Engineer: One histidine on the target, a DNA-binding MarR family transcriptional regulator from Eubacteriales, sits against two helices of our 91-residue minibinder.

The target sequence is: MRQEEECCLACFVKIDKVYQKLCSQSVSEYGFTPNEIVVMMFLANSEGLKSASEIAQYRNISKGLIARSVDSLSEKGYLTADRDKNDRRLVRLQLTKKSEEIVERIRRCRKEFVEELHREIPEEDLKILHRTASIMNQNVESFLNKSSVKTDDLTG

The starting binder is: SADERLPAEVVRLAREGSPEAVFEAAFLIYKYALYGGDAKVLREIARRLRRVPLSPASRQAFYDSLRLGMQAFGGGSPDYDDPAVRAYRDS

Predicted complex (target, then binder):
Amino acid sequence: MRQEEECCLACFVKIDKVYQKLCSQSVSEYGFTPNEIVVMMFLANSEGLKSASEIAQYRNISKGLIARSVDSLSEKGYLTADRDKNDRRLVRLQLTKKSEEIVERIRRCRKEFVEELHREIPEEDLKILHRTASIMNQNVESFLNKSSVKTDDLTG
Amino acid sequence: SADERLPAEVVRLAREGSPEAVFEAAFLIYKYALYGGDAKVLREIARRLRRVPLSPASRQAFYDSLRLGMQAFGGGSPDYDDPAVRAYRDS
């Protein structure tokens, strides 16, 4: 991999890791795991009631890891989990009022981080970044959709 | 109000329909989502866009912009957050 290409990928990874660290710190007194924060923010940003399977699929995280975080958050009173009477495999999740302060702190942290990340970047350049990121995302999706055999072959 | 301004501007650009207007609207959605946007506003934008006659490519562009903004700082990688991985495995 060329050094310039490696630097770009490392930057994206670093941005994500710093963001996750800062948001965890903003609610550190609560002791949430990273996956617990993922569950809470997914539910906060989603319409209607969602299931653990939907979270796992959307985030591409194992159902087992999501289920443990859901159980922990439910036990602590941050969400309710209600089984569907007609399909006991379906569990509907909803955040409780106890989660409101945590969600708000994380949203404020995200806003402040993004504002700092964008400092001194002209809006024209942010539009170019968005266009480039959208194209790269489409290319990644196209690569994954071409063949499972190729995806599992040399890169997996 | 502020809650009405963004949905209205996105819809205005989507109805204009030029490639440039569609991309500008997509950027506005992305930026709002990236800054931890309110789910009610994002839902309203999606609701209004369903009533705008858009090409499949334009609809996909709006969806990708929303997902990209939410994923960028929502703690996921593109590989983990892409439901196309599931559809790919099932094909």

What surrounds that histidine?

Analyst: That is target H130, met by F27 and Y30 from binder helix 2 and S65 from helix 4. Helix 2 also covers target V114 and L126 and forms salt bridges with E123 and K127. All structures and effects here come from a structure prediction model, so real binding may differ.

Engineer: Take the start as the reference, replacing it whenever a mutant ranks higher. What does F73A do?

Analyst: Predicted affinity decreases. In helix 4, binder F73 rests against target I15, Y19, R110, F113 and V114, a mostly hydrophobic patch. Alanine probably offers too little surface, though the mutant cannot be placed reliably enough to read its contacts.

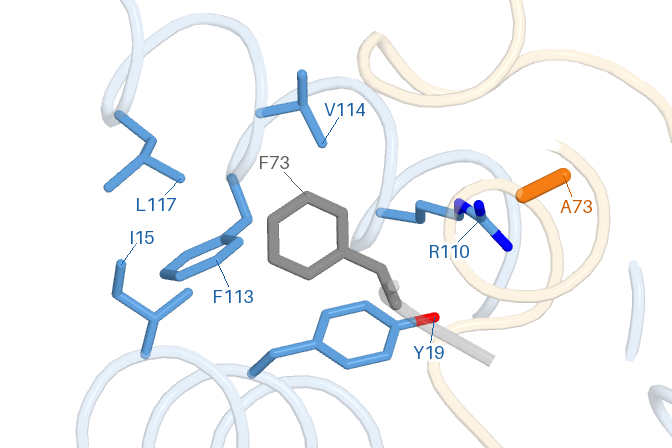
F73A laid onto the reference pose, with the old side chain gray, the new one orange, and target I15, Y19, R110, F113, V114 and L117 blue. Each close-up shows one of several predicted models, with close polar atoms joined by dashes; the text goes by what most predictions agree on, which may be fewer bonds.

Engineer: And Q71Y, in the same helix?

Analyst: It is predicted to be harmless, with no real benefit. The glutamine only grazes target Y58, and the tyrosine finds no lasting partner. The binder shifts and its R43 gains a hydrogen bond to the backbone of target N45, but the reference stays.

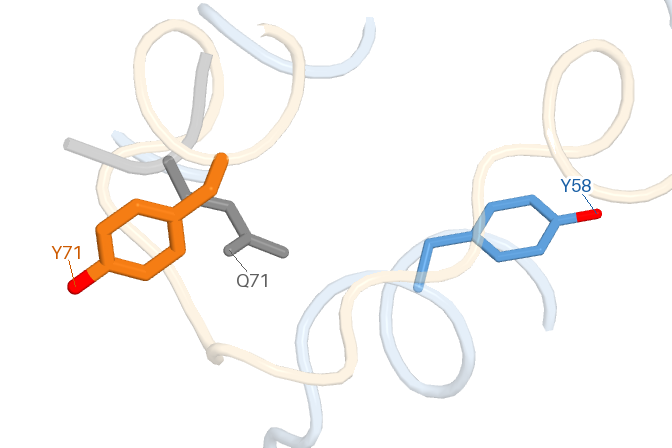
Q71Y beside target Y58.

Engineer: How does A26Y fare in helix 2?

Analyst: It is expected to hurt. Binder A26 just reaches target H130, and with tyrosine there the binding arrangement becomes uncertain. A plausible reading is that the gap is too narrow for a ring.

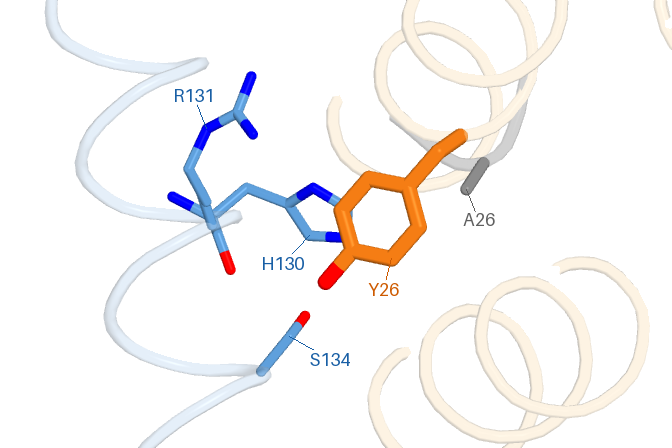
A26Y laid onto the reference pose, with target H130, R131 and S134.

Engineer: What about Y80N, in the loop after helix 4?

Analyst: Predicted affinity is essentially unchanged. Neither side chain holds a contact with the target in this pose, so there seems little to lose. Binder Y35 picks up packing against target K111, and the edit is not kept.

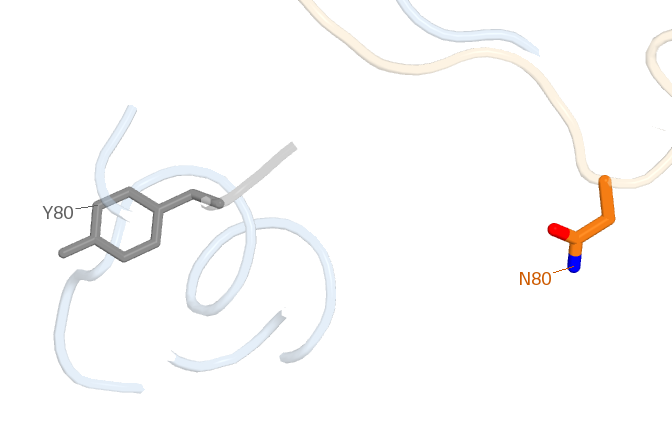
Y80N with the old binder laid onto the new pose, and no target residue near enough to draw.

Engineer: What happens with D64N in helix 4?

Analyst: Predicted affinity increases, and this mutant becomes the reference. The aspartate only brushes target Q138, whereas asparagine hydrogen-bonds to it, perhaps because an amide can donate as well as accept. The binder also moves: its Y35 meets target K111, its R43 bonds to the backbone of target N45, and its Y80 settles on target Y58, while its K31 loses a salt bridge to target E123. The gain may reflect that whole rearrangement.

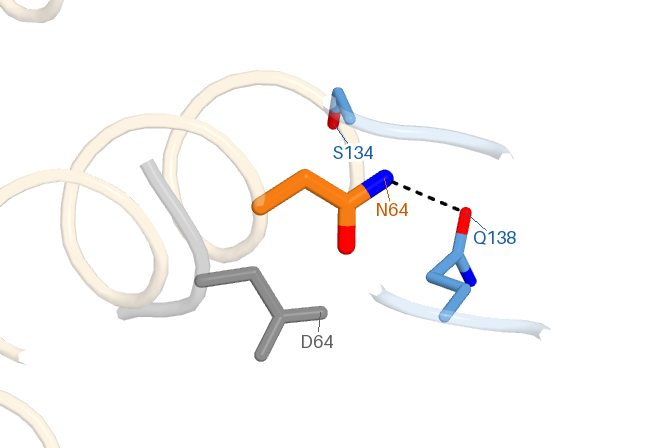
D64N with target S134 and Q138.

Engineer: With N64 in place, what does the loop edit G74H do?

Analyst: It is predicted to be helpful and is carried forward. Glycine makes only glancing contact with target F42 and R59. Histidine lies against target F42 and N45 and hydrogen-bonds to S46 and the N45 backbone, so a polar ring seems to suit this partly aromatic, partly polar surface. Binder D79 and Y80 gain packing with target Y58 and F42 respectively, although binder G75 gives up a backbone bond to target R59.

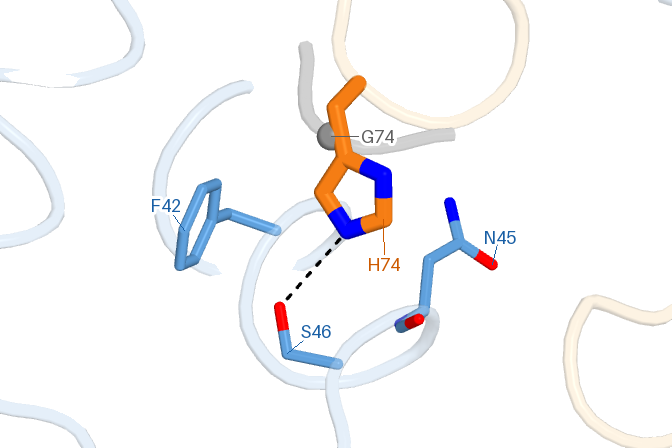
G74H with target F42, N45 and S46.

Engineer: Back in helix 2, how about K31I?

Analyst: Predicted affinity decreases sharply, and no dependable pose emerges. Binder K31 hardly reaches target E123 in the reference, so its contacts do not explain so large a drop. Losing a positive charge near that glutamate may contribute.

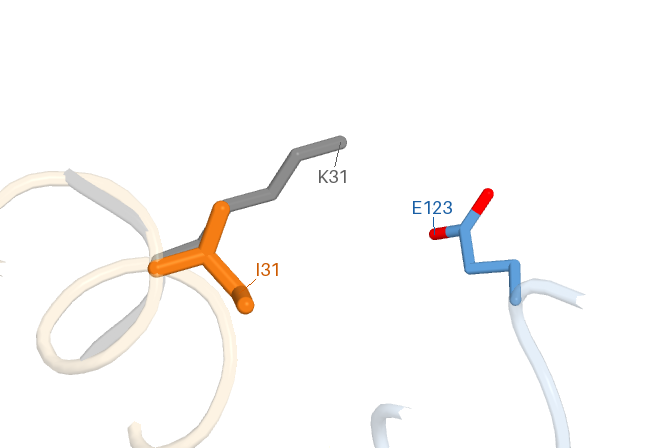
K31I laid onto the reference pose beside target E123.

Engineer: What does S65Y do in helix 4?

Analyst: That mutant is inferior by the score. Serine hydrogen-bonds to target H130, and tyrosine trades that bond for packing against H130 and S134. Binder N64 also loses its bond to target Q138, and binder L68 comes off target A133, suggesting that the ring props the helices apart.

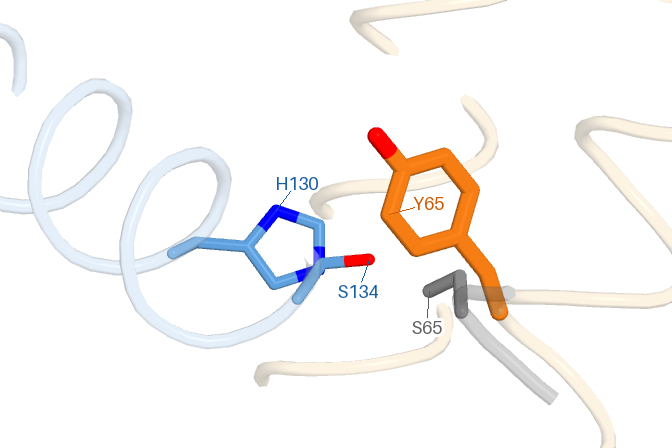
S65Y with target H130 and S134.

Engineer: And S65L at the same position?

Analyst: It is expected to hurt badly. Leucine has no hydroxyl to offer target H130, and the model cannot settle on a complex. Taken with tyrosine, this suggests that the position needs a small hydrogen-bonding side chain.

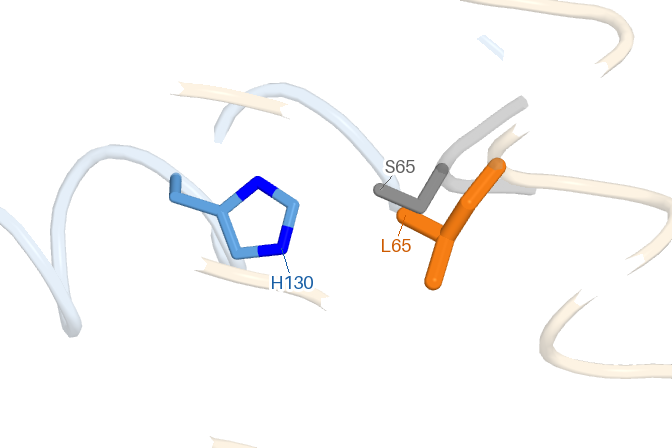
S65L beside target H130.

Engineer: How does A39H do in helix 3?

Analyst: It is predicted to be harmful. Alanine sits against target N45; histidine keeps that contact and adds a hydrogen bond to the N45 backbone. However, binder L34 loses its backbone bond to target R110, so accommodating the larger residue may cost more than the new bond returns.

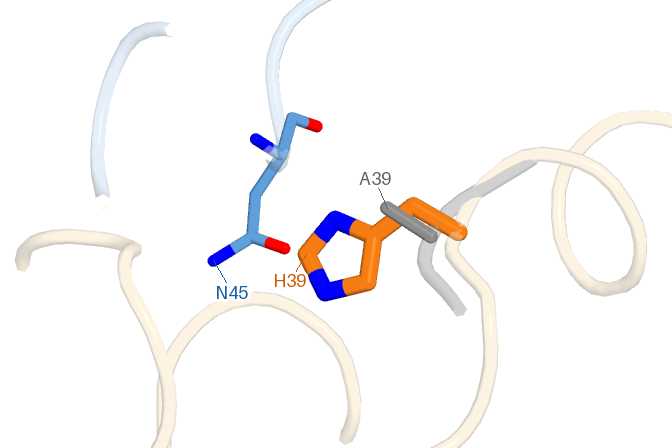
A39H beside target N45.

Engineer: What if position 64 changes again, with N64S?

Analyst: Predicted affinity holds about level, and N64 stays. The bond to target Q138 disappears, serine merely skims target S134, and binder R67 gains packing with target E141. The Q138 bond therefore looks dispensable. Both serine and asparagine lack aspartate's negative charge, which may be what matters more.

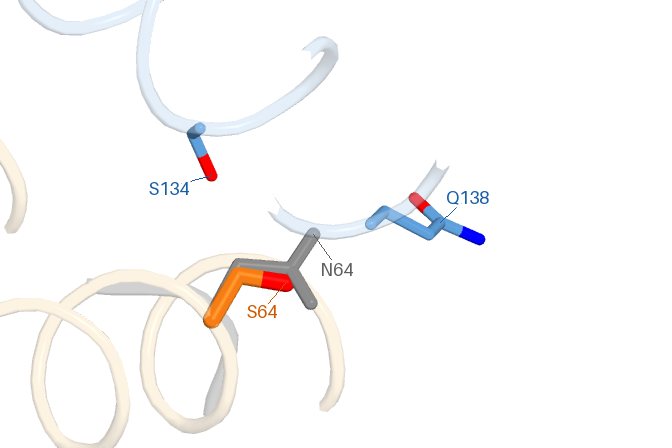
N64S with target S134 and Q138.

Engineer: And Y80L in the loop?

Analyst: It is far inferior by the score. In this reference, binder Y80 spans target F42 and Y58, while leucine reaches only Y58. The pose moves, binder S77 and D79 lose their hold on target Y58, and binder A39 leaves target N45. The ring appears to anchor the loop once it lies on the target, which would explain why Y80N is tolerated in the starting design, where Y80 is unengaged.

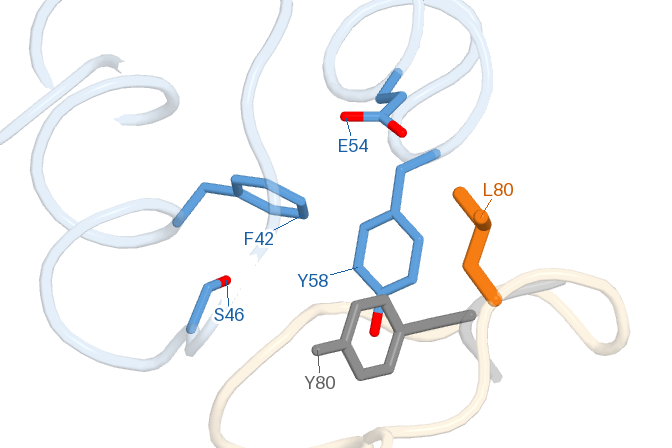
Y80L with target F42, S46, E54 and Y58.

Engineer: What comes of Y30W in helix 2?

Analyst: This edit is expected to help, and it joins the reference. Tyrosine leans on target H130, and tryptophan keeps that contact while extending to target L129. The broader ring probably buries more hydrophobic surface.

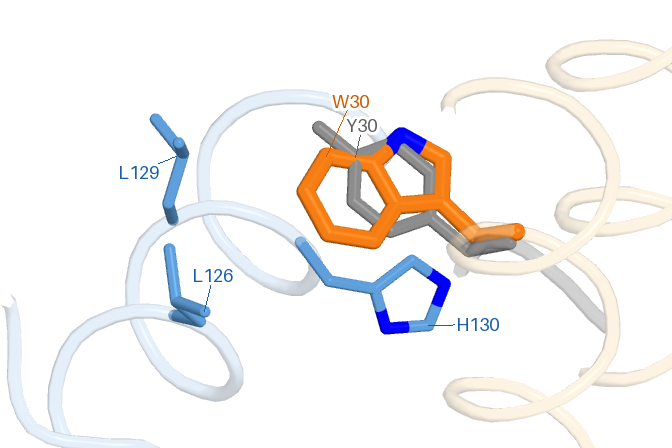
Y30W with target L126, L129 and H130.

Engineer: How about R43N in helix 3?

Analyst: Predicted affinity decreases. Arginine lies along target S46 and E47, forms a salt bridge with E47 and bonds to the N45 backbone. The shorter, neutral asparagine retains only packing with E47. As the binder shifts, its A39 and F73 lose contacts with target N45, and its Q71 loses a bond to target E141. New contacts from binder A33 to target R110, and from binder F73 to target I15 and Y19, apparently do not compensate.

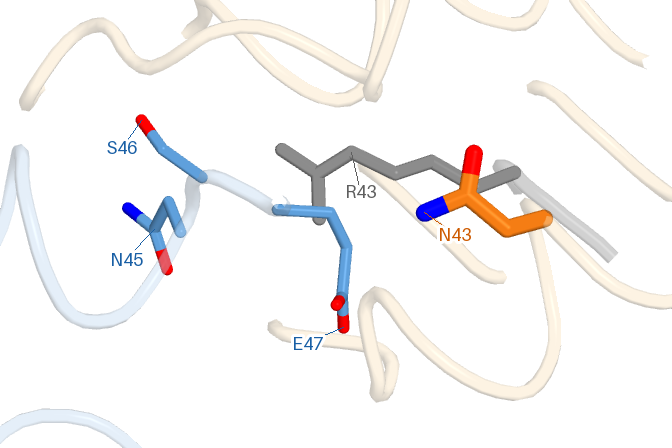
R43N with target N45, S46 and E47.

Engineer: What does F23E do in helix 2?

Analyst: The mutant is superior by the score and becomes the reference. Phenylalanine rests against target K127 and R131, both positively charged, whereas glutamate forms a salt bridge with R131. Charge pairing seems to suit this spot better than a hydrophobic ring, even though binder H74 loses a backbone bond to target R59.

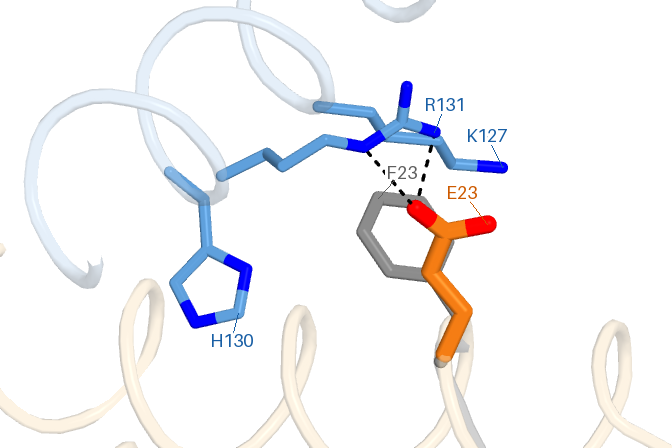
F23E with target K127, H130 and R131.

Engineer: And F73L in helix 4?

Analyst: It is predicted to be harmless, and F73 stays. In this reference, the phenylalanine touches target N45 and bonds to it through its own backbone, and leucine does both. Binder D38 and D79 gain packing with target R107 and Y58 respectively. Given the alanine result, bulk may matter more than aromaticity, though the two edits start from different poses.

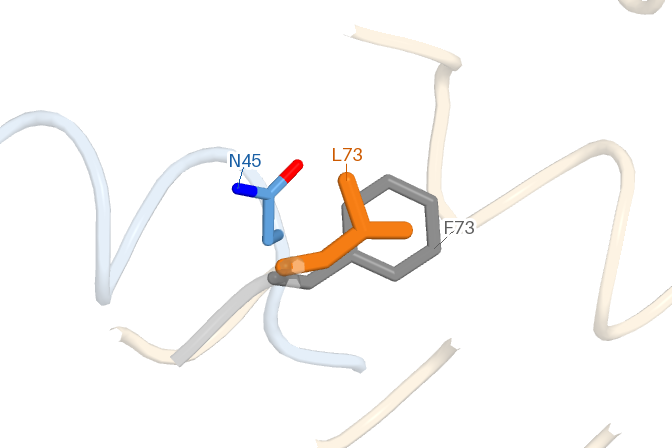
F73L beside target N45.

Engineer: Which design ranks highest overall?

Analyst: The one carrying F23E+Y30W+D64N+G74H, which is far superior to the start by the score and has a confidently predicted interface.

Its sequence is: SADERLPAEVVRLAREGSPEAVEEAAFLIWKYALYGGDAKVLREIARRLRRVPLSPASRQAFYNSLRLGMQAFHGGSPDYDDPAVRAYRDS

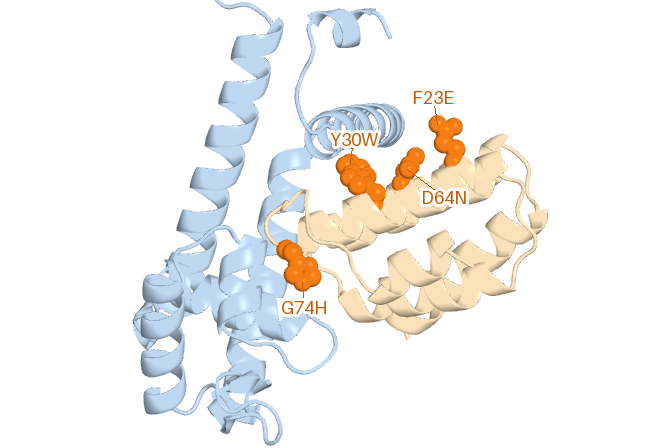
The whole final complex, with the target pale blue, the binder pale orange and the side chains that differ from the start as orange spheres.

Engineer: So what does this target want from a binder?

Analyst: Along helix 2, the predictions favor large hydrophobic side chains with matching charges beside them. Binder F27 and W30 cover target L126, L129 and H130, while binder L34 and Y35 cover target V114 and H118. Binder E23, E24 and K31 pair with target R131, K127 and E123 respectively.

On helix 4, they favor a small hydrogen-bonding residue at 65 facing target H130, some bulk at 73, and a neutral polar residue at 64, although its bond to target Q138 is not among the final contacts. Binder R67, L68 and Q71 extend that face across target A133, N137 and E141.

Around target F42, N45, E47 and Y58, they favor a long positive side chain at binder position 43, a polar ring at 74 and an aromatic ring at 80. The changes to avoid, as predicted, are adding bulk at binder positions 26, 39 or 65, removing the positive charge at 31 or 43, cutting 73 down to alanine, and giving up the ring at 80 once the loop lies against the target.